Mutations of a minibinder against a PIN-domain protein

A tyrosine, set in a helix among acidic and aliphatic residues, marked the binding site on the target, a predicted nucleic acid-binding protein containing a PIN domain. The 73-residue binder laid two helices and a terminal strand against it. All structures and outcomes below were computed from models of the interface, not measured.

Target sequence: MLFIYLFEDNEDFSDICAAILGDIECGNRKGITSSITLLEILVKPKRDGNLAAVTDYKEVLTAFPNLDIVNVDQEIADIASTLRASYSIKTPDAIQIATSIKEGFTAFITNDHALKRIEEIEVIVLRDVME

Starting binder: SNVDVEKLTEEEADRLARELADKIREYRARGVENLSDEEKKDHARAYTIFMLIAMKQMMDEGKGDRFFAIKDN

Predicted starting complex, target first:
């Protein structure tokens, strides 16, 4: 429950994320995300015609130390389908969680409180901060 | 003291992300192992803010409920 303690002590969403990302960057923890994260990050800069931002997001995300970007394979799709059947969650969430399960990750970090009910992995919900 | 990503306009966020990407490239070109302790902290902070901007952008596009998973090394 390490991440629960961080959230209990923090007043700022940015501070919580900074602590987690800092741990990944320095190698205290390993991070993983699906390649669909890149899909979603690139939508806005591509819509805006901002090719420099497209290049920036690709380069910075793929070079982030100790963060693996994993393609969706048939095994991940199979696990994701089970998650969707069991919890009625959206496909992108199912893919991200399935990727984490397949790769043996123990905590999934999200801003979606509804994902807390998933039992196959510990789901840690960041505060939903609109300020 | 910290940048509040939630309060940035779209244009401010785009400009800051560009500046941070340039800073990250510069640090990596020098070699992260060659950075001073203060520069390493600045590099980590730049990455963090860049990622927070990216995460907020995903939330604004209605897709930002998915981030990443972690494990202890």
């Amino acid at each position: 429950m390490l991440f629960i303690y961080l959230f209990e002590d923090n007043e700022d969403f940015s501070d919580i994320c900074a602590a987690i990302l800092g741990d990944i960057e320095c190698g205290n923890r390993k991070g993983i995300t699906s390649s669909i994260t890149l899909l979603e990050i690139l939508v806005k800069p591509k819509r805006d015609g901002n090719l420099a931002a497209v290049t920036d997001y690709k380069e910075v995300l793929t070079a982030f130390p100790n963060l693996d970007i994993v393609n969706v394979d048939q095994e991940i799709a199979d696990i994701a389908s089970t998650l969707r059947a069991s919890y009625s969650i959206k496909t992108p969430d199912a893919i991200q969680i399935a990727t984490s399960i397949k790769e043996g990750f123990t905590a999934f970090i999200t801003n979606d409180h509804a994902l807390k009910r998933i039992e196959e992995i510990e789901v840690i919900v960041l505060r939903d901060v609109m300020e | 003291s910290n940048v509040d990503v939630e309060k940035l306009t779209e244009e401010e966020a785009d400009r800051l992300a560009r500046e941070l990407a340039d800073k990250i490239r510069e640090y990596r070109a020098r070699g992260v192992e060659n950075l001073s302790d203060e520069e390493k902290k600045d590099h980590a902070r730049a990455y963090t803010i860049f990622m927070l901007i990216a995460m907020k952008q995903m939330m604004d596009e209605g897709k930002g409920d998915r981030f990443f998973a972690i494990k202890d090394n």

Mutated positions belong to the binder and their contact partners to the target. Each step was compared with the current lead, initially the starting binder.

Step 1. The mutations were A to W at position 21, R to A at 25 and Q to E at 57. A21 had rested against target D56, R25 had formed salt bridges with D56 and E59, and Q57 had hydrogen-bonded to Y57 and the I41 backbone. Were these adopted, the target would be held far more weakly, the model predicted. No reliable binding geometry emerged, so the cause remained uncertain.

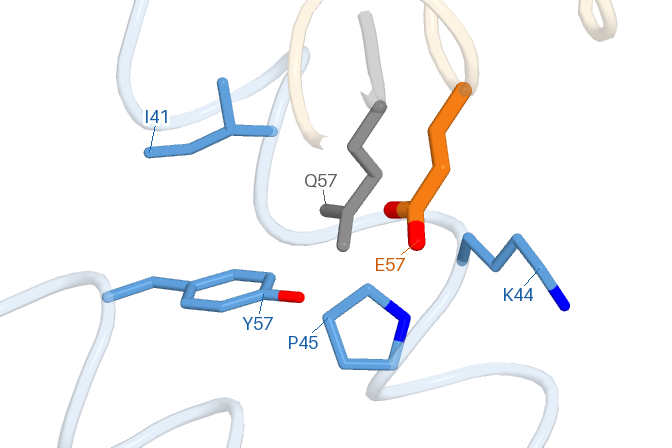
Q to E at position 57 near target I41, K44 and Y57, with the old side chain gray, the new one orange and target residues blue. Throughout, dashed lines are the polar contacts of just the one model drawn; the discussion ignores those that don't recur across predictions.

Step 2. F became L at position 50, R became S at 66 and F became W at 68. F50 had contacted target D56, Y57 and V60, R66 had paired with E40 and D93, and F68 had lain against L21 and I109. Predicted binding fell relative to the current lead. W68 added I20 and S66 hydrogen-bonded to D93 and T110, but this may not have offset the lost salt bridges and the smaller L50, which missed D56.

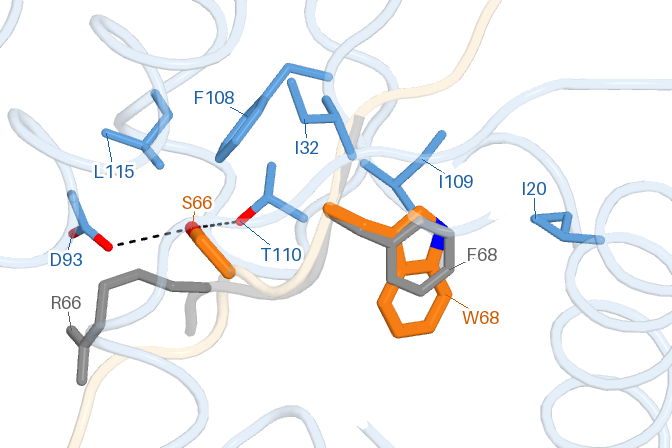
F to W at position 68 and R to S at 66, with target I20, D93, I109 and T110.

Step 3. This step changed D to S at position 14, L to Q at 52 and K to H at 71. D14 had paired with target K44, L52 had covered S14 and C17, and K71 had shared backbone hydrogen bonding with K30. In this variant, the modelled interaction was weakened. Binder S14 and Q52 made no lasting contact and H71 only grazed the target, so the loss may have been spread over all three sites.

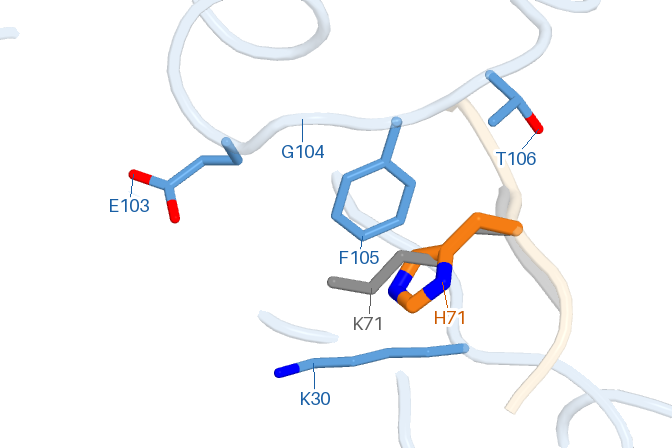
K to H at position 71, with target K30 and F105.

Step 4. The mutations were R to K at position 25, which had paired with target D56 and E59, and R to Q at 28, which had touched A63. The mutant looked like a step backward in predicted binding. Both new residues kept those partners, but the binder shifted and its Y47 lost P65 and the hydrogen bond to A63. The local contacts did not explain the shift.

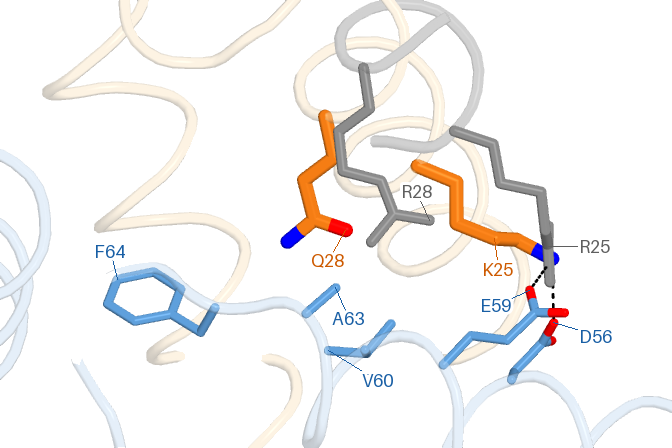
R to K at position 25 and R to Q at 28, with target D56, E59 and A63.

Step 5. F became L at position 50, Q became D at 57 and F became I at 67. F50 and Q57 had both contacted target Y57, and F67 had lain against I109. With these in place, the target was expected to be held more weakly. The binder shifted, L50 missed D56 and I67 left I109. D57 gained a salt bridge with R47, but this short acid, lacking the amide's hydrogen-bond donor, lost the bonds to I41 and Y57, a plausible cost.

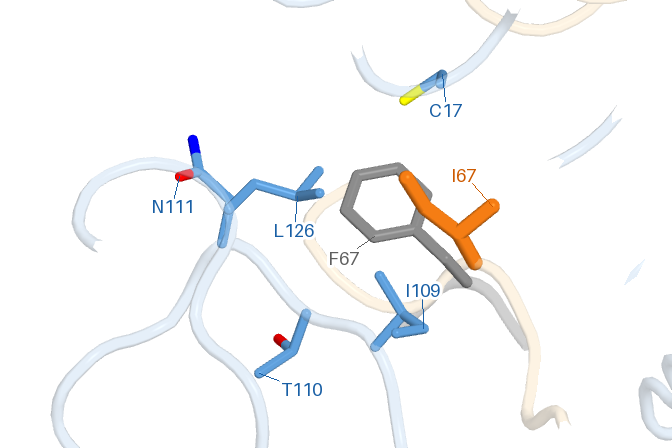
F to I at position 67, with target C17, I109 and T110.

Step 6. This step changed E to L at position 6, F to L at 50 and R to H at 66. E6 had touched target E131, F50 the helix around Y57, and R66 the acids E40 and D93. Computed binding dropped sharply against the current lead. L6 reached F13 and H66 hydrogen-bonded to D93, but salt bridges from binder positions 14 and 66 disappeared. L50 again covered less surface and may have contributed, although it was never tested alone.

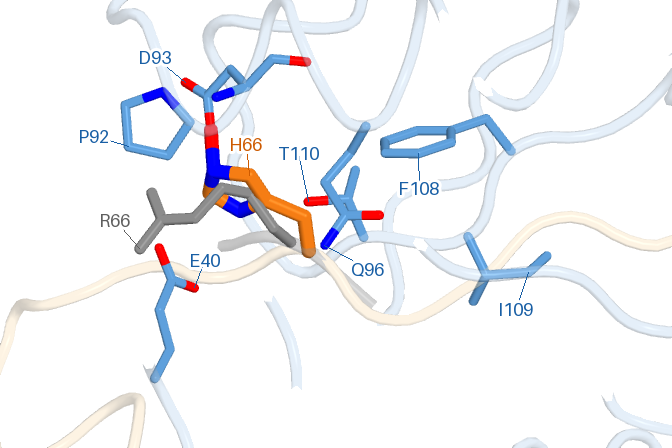
R to H at position 66, with target E40, D93 and Q96.

Step 7. The mutations were M to L at position 58, E to N at 61 and D to G at 65. M58 had contacted target E40 and I41, E61 had paired with R47, and D65 had sat close to the like-charged D112. The predicted interaction was strengthened, and the variant became the current lead. L58 kept its partners, N61 only brushed K44, and the G65 backbone hydrogen-bonded to T110 and N111. Relief of repulsion probably helped, as may new contacts of binder M55 with C17 and M59 with F13.

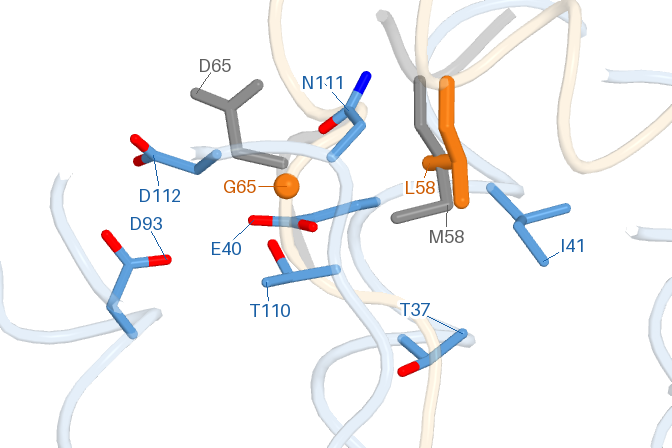
D to G at position 65 and M to L at 58, with target E40, I41, N111 and D112.

Step 8. E became M at position 6 and R became F at 66. E6 had only grazed target F13 and S14, while R66 had retained its salt bridges with E40 and D93. The mutant looked like an improvement in predicted binding and was carried forward. M6 settled against F13, and F66 against F13, I109, N111 and L126. Covering this largely nonpolar patch may have repaid the lost charge pairs, though neither mutation could be credited alone.

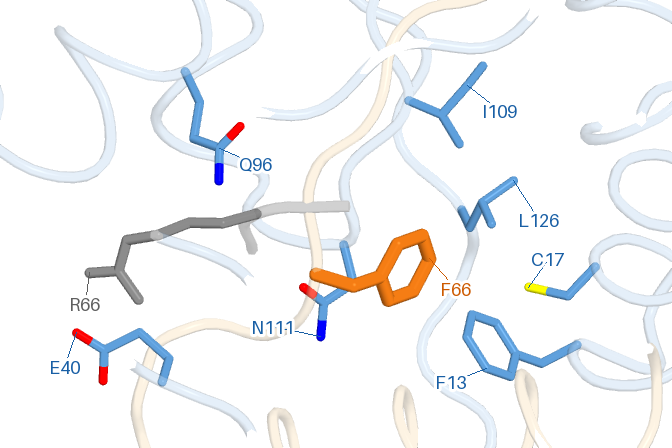
R to F at position 66, with target F13, E40, I109 and L126.

Step 9. This step changed E to D at position 10, which had paired with target K44, and G to E at 65, whose backbone had bonded to N111. Adopting these would loosen the hold on the target, according to the model. The shorter D10 touched K44 without a salt bridge. E65 placed a negative charge near D93 and D112, probably restoring the repulsion removed in step 7.

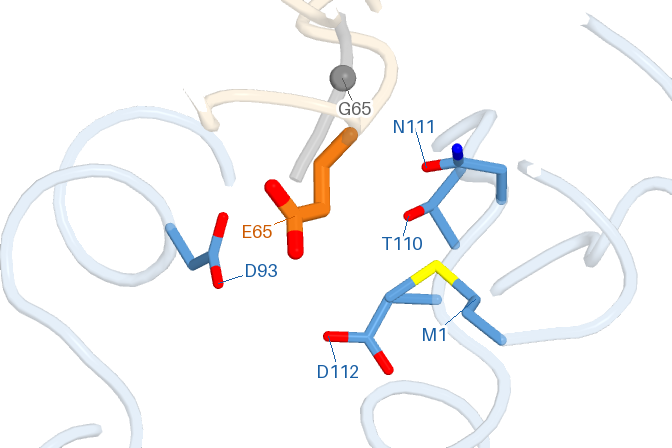
G to E at position 65, with target D93, N111 and D112.

Step 10. The mutations were M to P at position 6, L to Q at 58 and F to R at 66. M6 and F66 had shared target F13, and L58 had contacted E40 and I41. Predicted binding was far below that of the current lead. R66 regained its salt bridges, but P6 moved to Y5, Q58 lost I41, and the binder shifted. Giving up several nonpolar contacts at once was a likely cause.

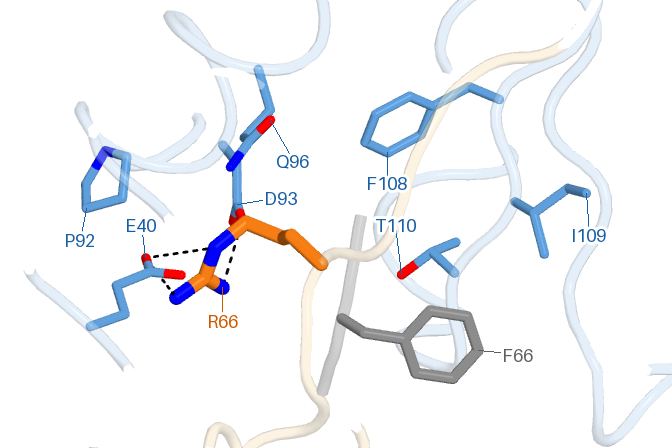
F to R at position 66, with target E40, P92, D93 and Q96.

Step 11. A became L at position 44, Y became H at 47 and A became P at 69. A44 had brushed target E25, Y47 had covered V60, F64 and P65 and hydrogen-bonded to A63, and A69 had paired with the I32 backbone. In this variant, the computed interaction was weakened. L44 met E25, while H47 touched only E25 and F64. P69, having no backbone NH, lost the bond to I32 and may have disturbed the strand, since binder F68 lost side-chain contacts too.

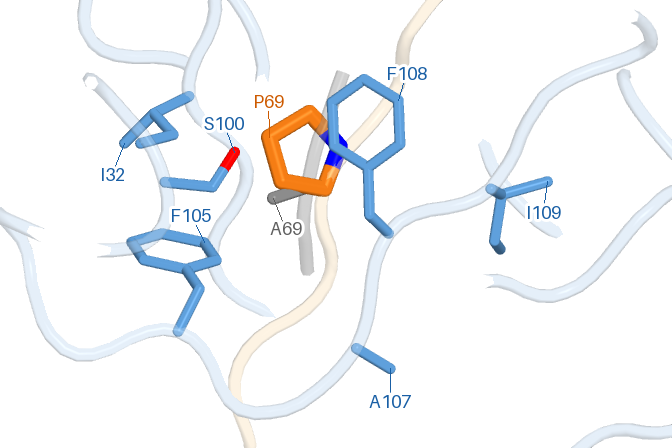
A to P at position 69, with target I32, F105 and F108.

Step 12. This step changed L to K at position 52, Q to E at 57 and F to V at 67. L52 had covered target C17 and L21, Q57 had hydrogen-bonded to I41 and Y57, and F67 had contacted D93, Q96, F108, T110 and L115. The mutant looked like a large step backward in modelled binding. K52 turned to S14, E57 lost its hydrogen bonds, and V67 fell short of D93 and L115. New charges and lost bulk probably both counted.

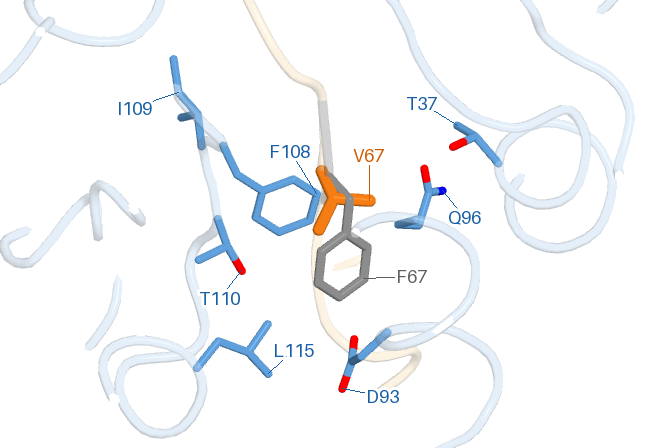
F to V at position 67, with target Q96, F108, T110 and L115.

Step 13. The mutations were E to N at position 10, R to P at 28 and L to F at 58. E10 had paired with target K44, R28 had grazed A63, and L58 had contacted E40 and I41. With these adopted, a weaker hold was predicted. N10 lost the salt bridge and P28 made no lasting contact. F58 added T37, but its bulk may have displaced neighbouring binder Q57, which lost its bond to I41.

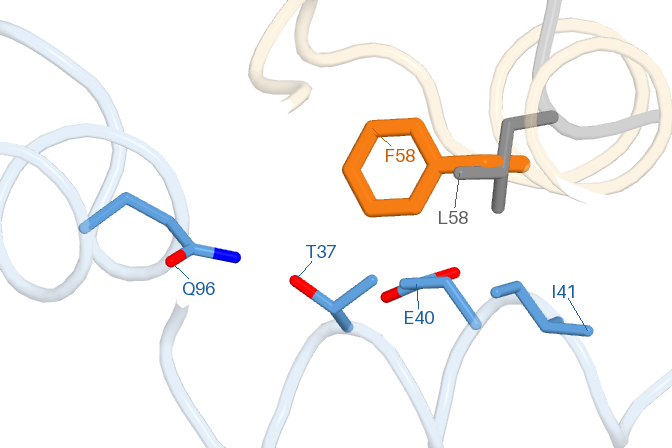
L to F at position 58, with target T37, E40 and I41.

Step 14. R became S at position 25, F became I at 50 and F became P at 66. R25 had paired with target D56 and E59, F50 had covered D56, Y57 and V60, and F66 had occupied the F13 patch. Computed binding fell steeply. S25 lost contact, I50 missed D56 and P66 touched only T110. The smaller side chains apparently left too much uncovered, despite a new salt bridge from binder R28 to E59.

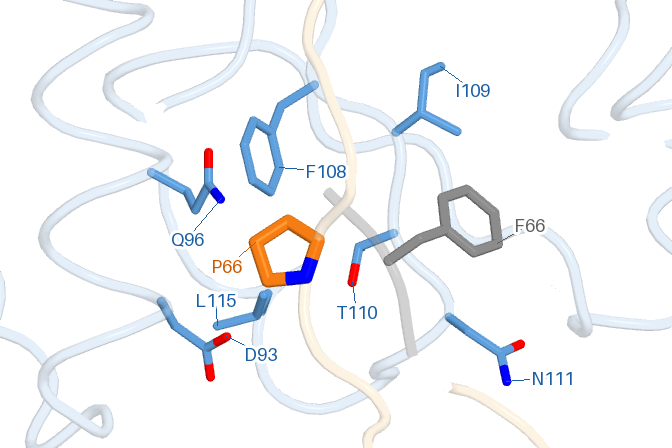
F to P at position 66, with target I109, T110 and N111.

Step 15. This step changed H to L at position 43, T to I at 48 and K to Y at 63. H43 had made no lasting contact, T48 had touched target A18 and L21, and K63 had touched E40. The modelled interaction was strengthened, and this variant became the current lead. L43 stayed clear of the target, while I48 added G22 and Y63 added V43. Broader nonpolar contact at these two sites was the likeliest reason.

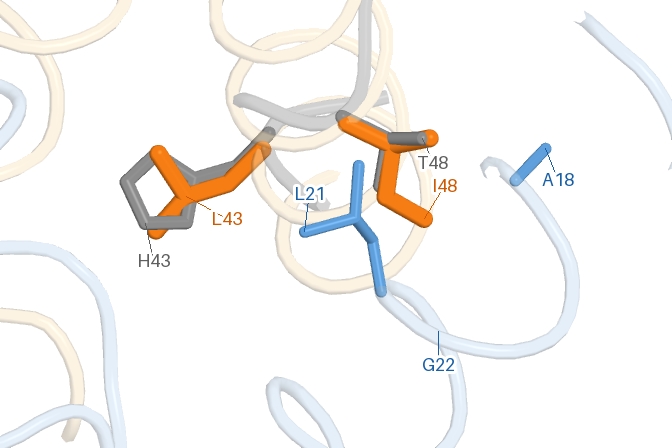
T to I at position 48 and H to L at 43, with target A18, L21 and G22.

Step 16. The mutations were R to Q at position 18, R to E at 25 and N to H at 73. R18 had paired with target D56, R25 with D56 and E59, and N73 had hydrogen-bonded to G27 and N28. The mutant looked like a setback in predicted binding. Q18 only grazed D56, E25 faced the like-charged E59, and H73 touched N28 without the hydrogen bonds. Removing positive charge opposite an acidic helix probably contributed.

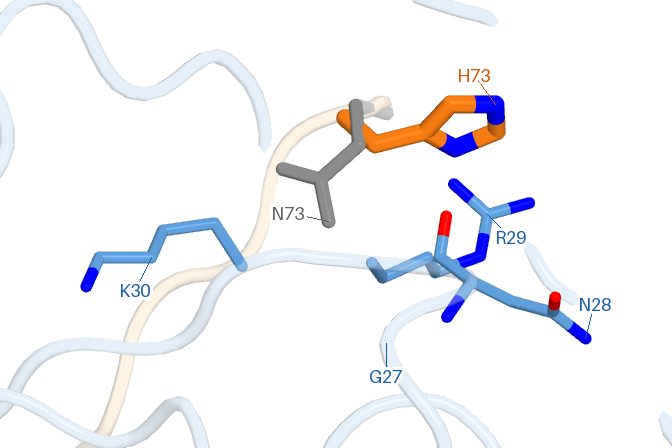
N to H at position 73, with target G27, N28 and R29.

Step 17. R became D at position 45, Y became F at 63 and F became R at 66. R45 had made no lasting contact, Y63 had covered target E40 and V43, and F66 by then only brushed I109, T110 and N111. The target was predicted to be held about equally tightly, so the current lead was retained. D45 made no steady contact, F63 kept both partners, and R66 paired again with E40 and D93. The hydroxyl at 63 thus seemed dispensable, and the reversion at 66 alone was unlikely to explain step 10.

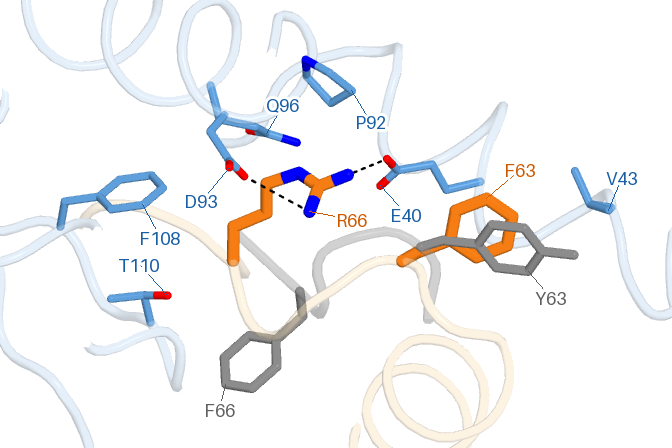
F to R at position 66 and Y to F at 63, with target E40, V43, D93 and Q96.

The best design was that of step 15, which also carried the mutations of steps 7 and 8. Its predicted binding was far better than that of the starting binder, and its interface was modelled with confidence.

Final binder: SNVDVMKLTEEEADRLARELADKIREYRARGVENLSDEEKKDLARAYIIFMLIAMKQLMDNGYGGFFFAIKDN

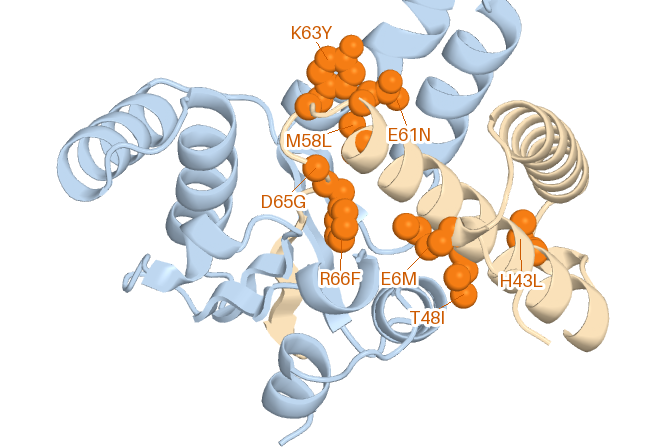
The final complex, with the target pale blue, the binder pale orange and side chains that differ from the start as orange spheres.

Although mutations were always tested in groups, the predictions favored large hydrophobic or aromatic residues along the binder's second helix. Y47, I48, F50, M51 and L52 covered the target surface formed by C17, A18, L21, Y57, V60 and F64, and L58 met I41. They also favored an aromatic ring at 63 against V43, F at 67 against F108, and an unbroken strand from 68 to 71, hydrogen-bonded to the target backbone and followed by N73.

Among polar residues, the models preferred arginines at binder positions 18 and 25 opposite the acidic helix bearing D56 and E59, a glutamate at 10 long enough to pair with K44, and a neutral glutamine at 57. Position 66 accommodated either F or R. Features to avoid, as predicted, were acids at 25, 57 or 65, polar residues at 52 or 58, smaller side chains at 47, 50 or 67, and proline at 66 or 69.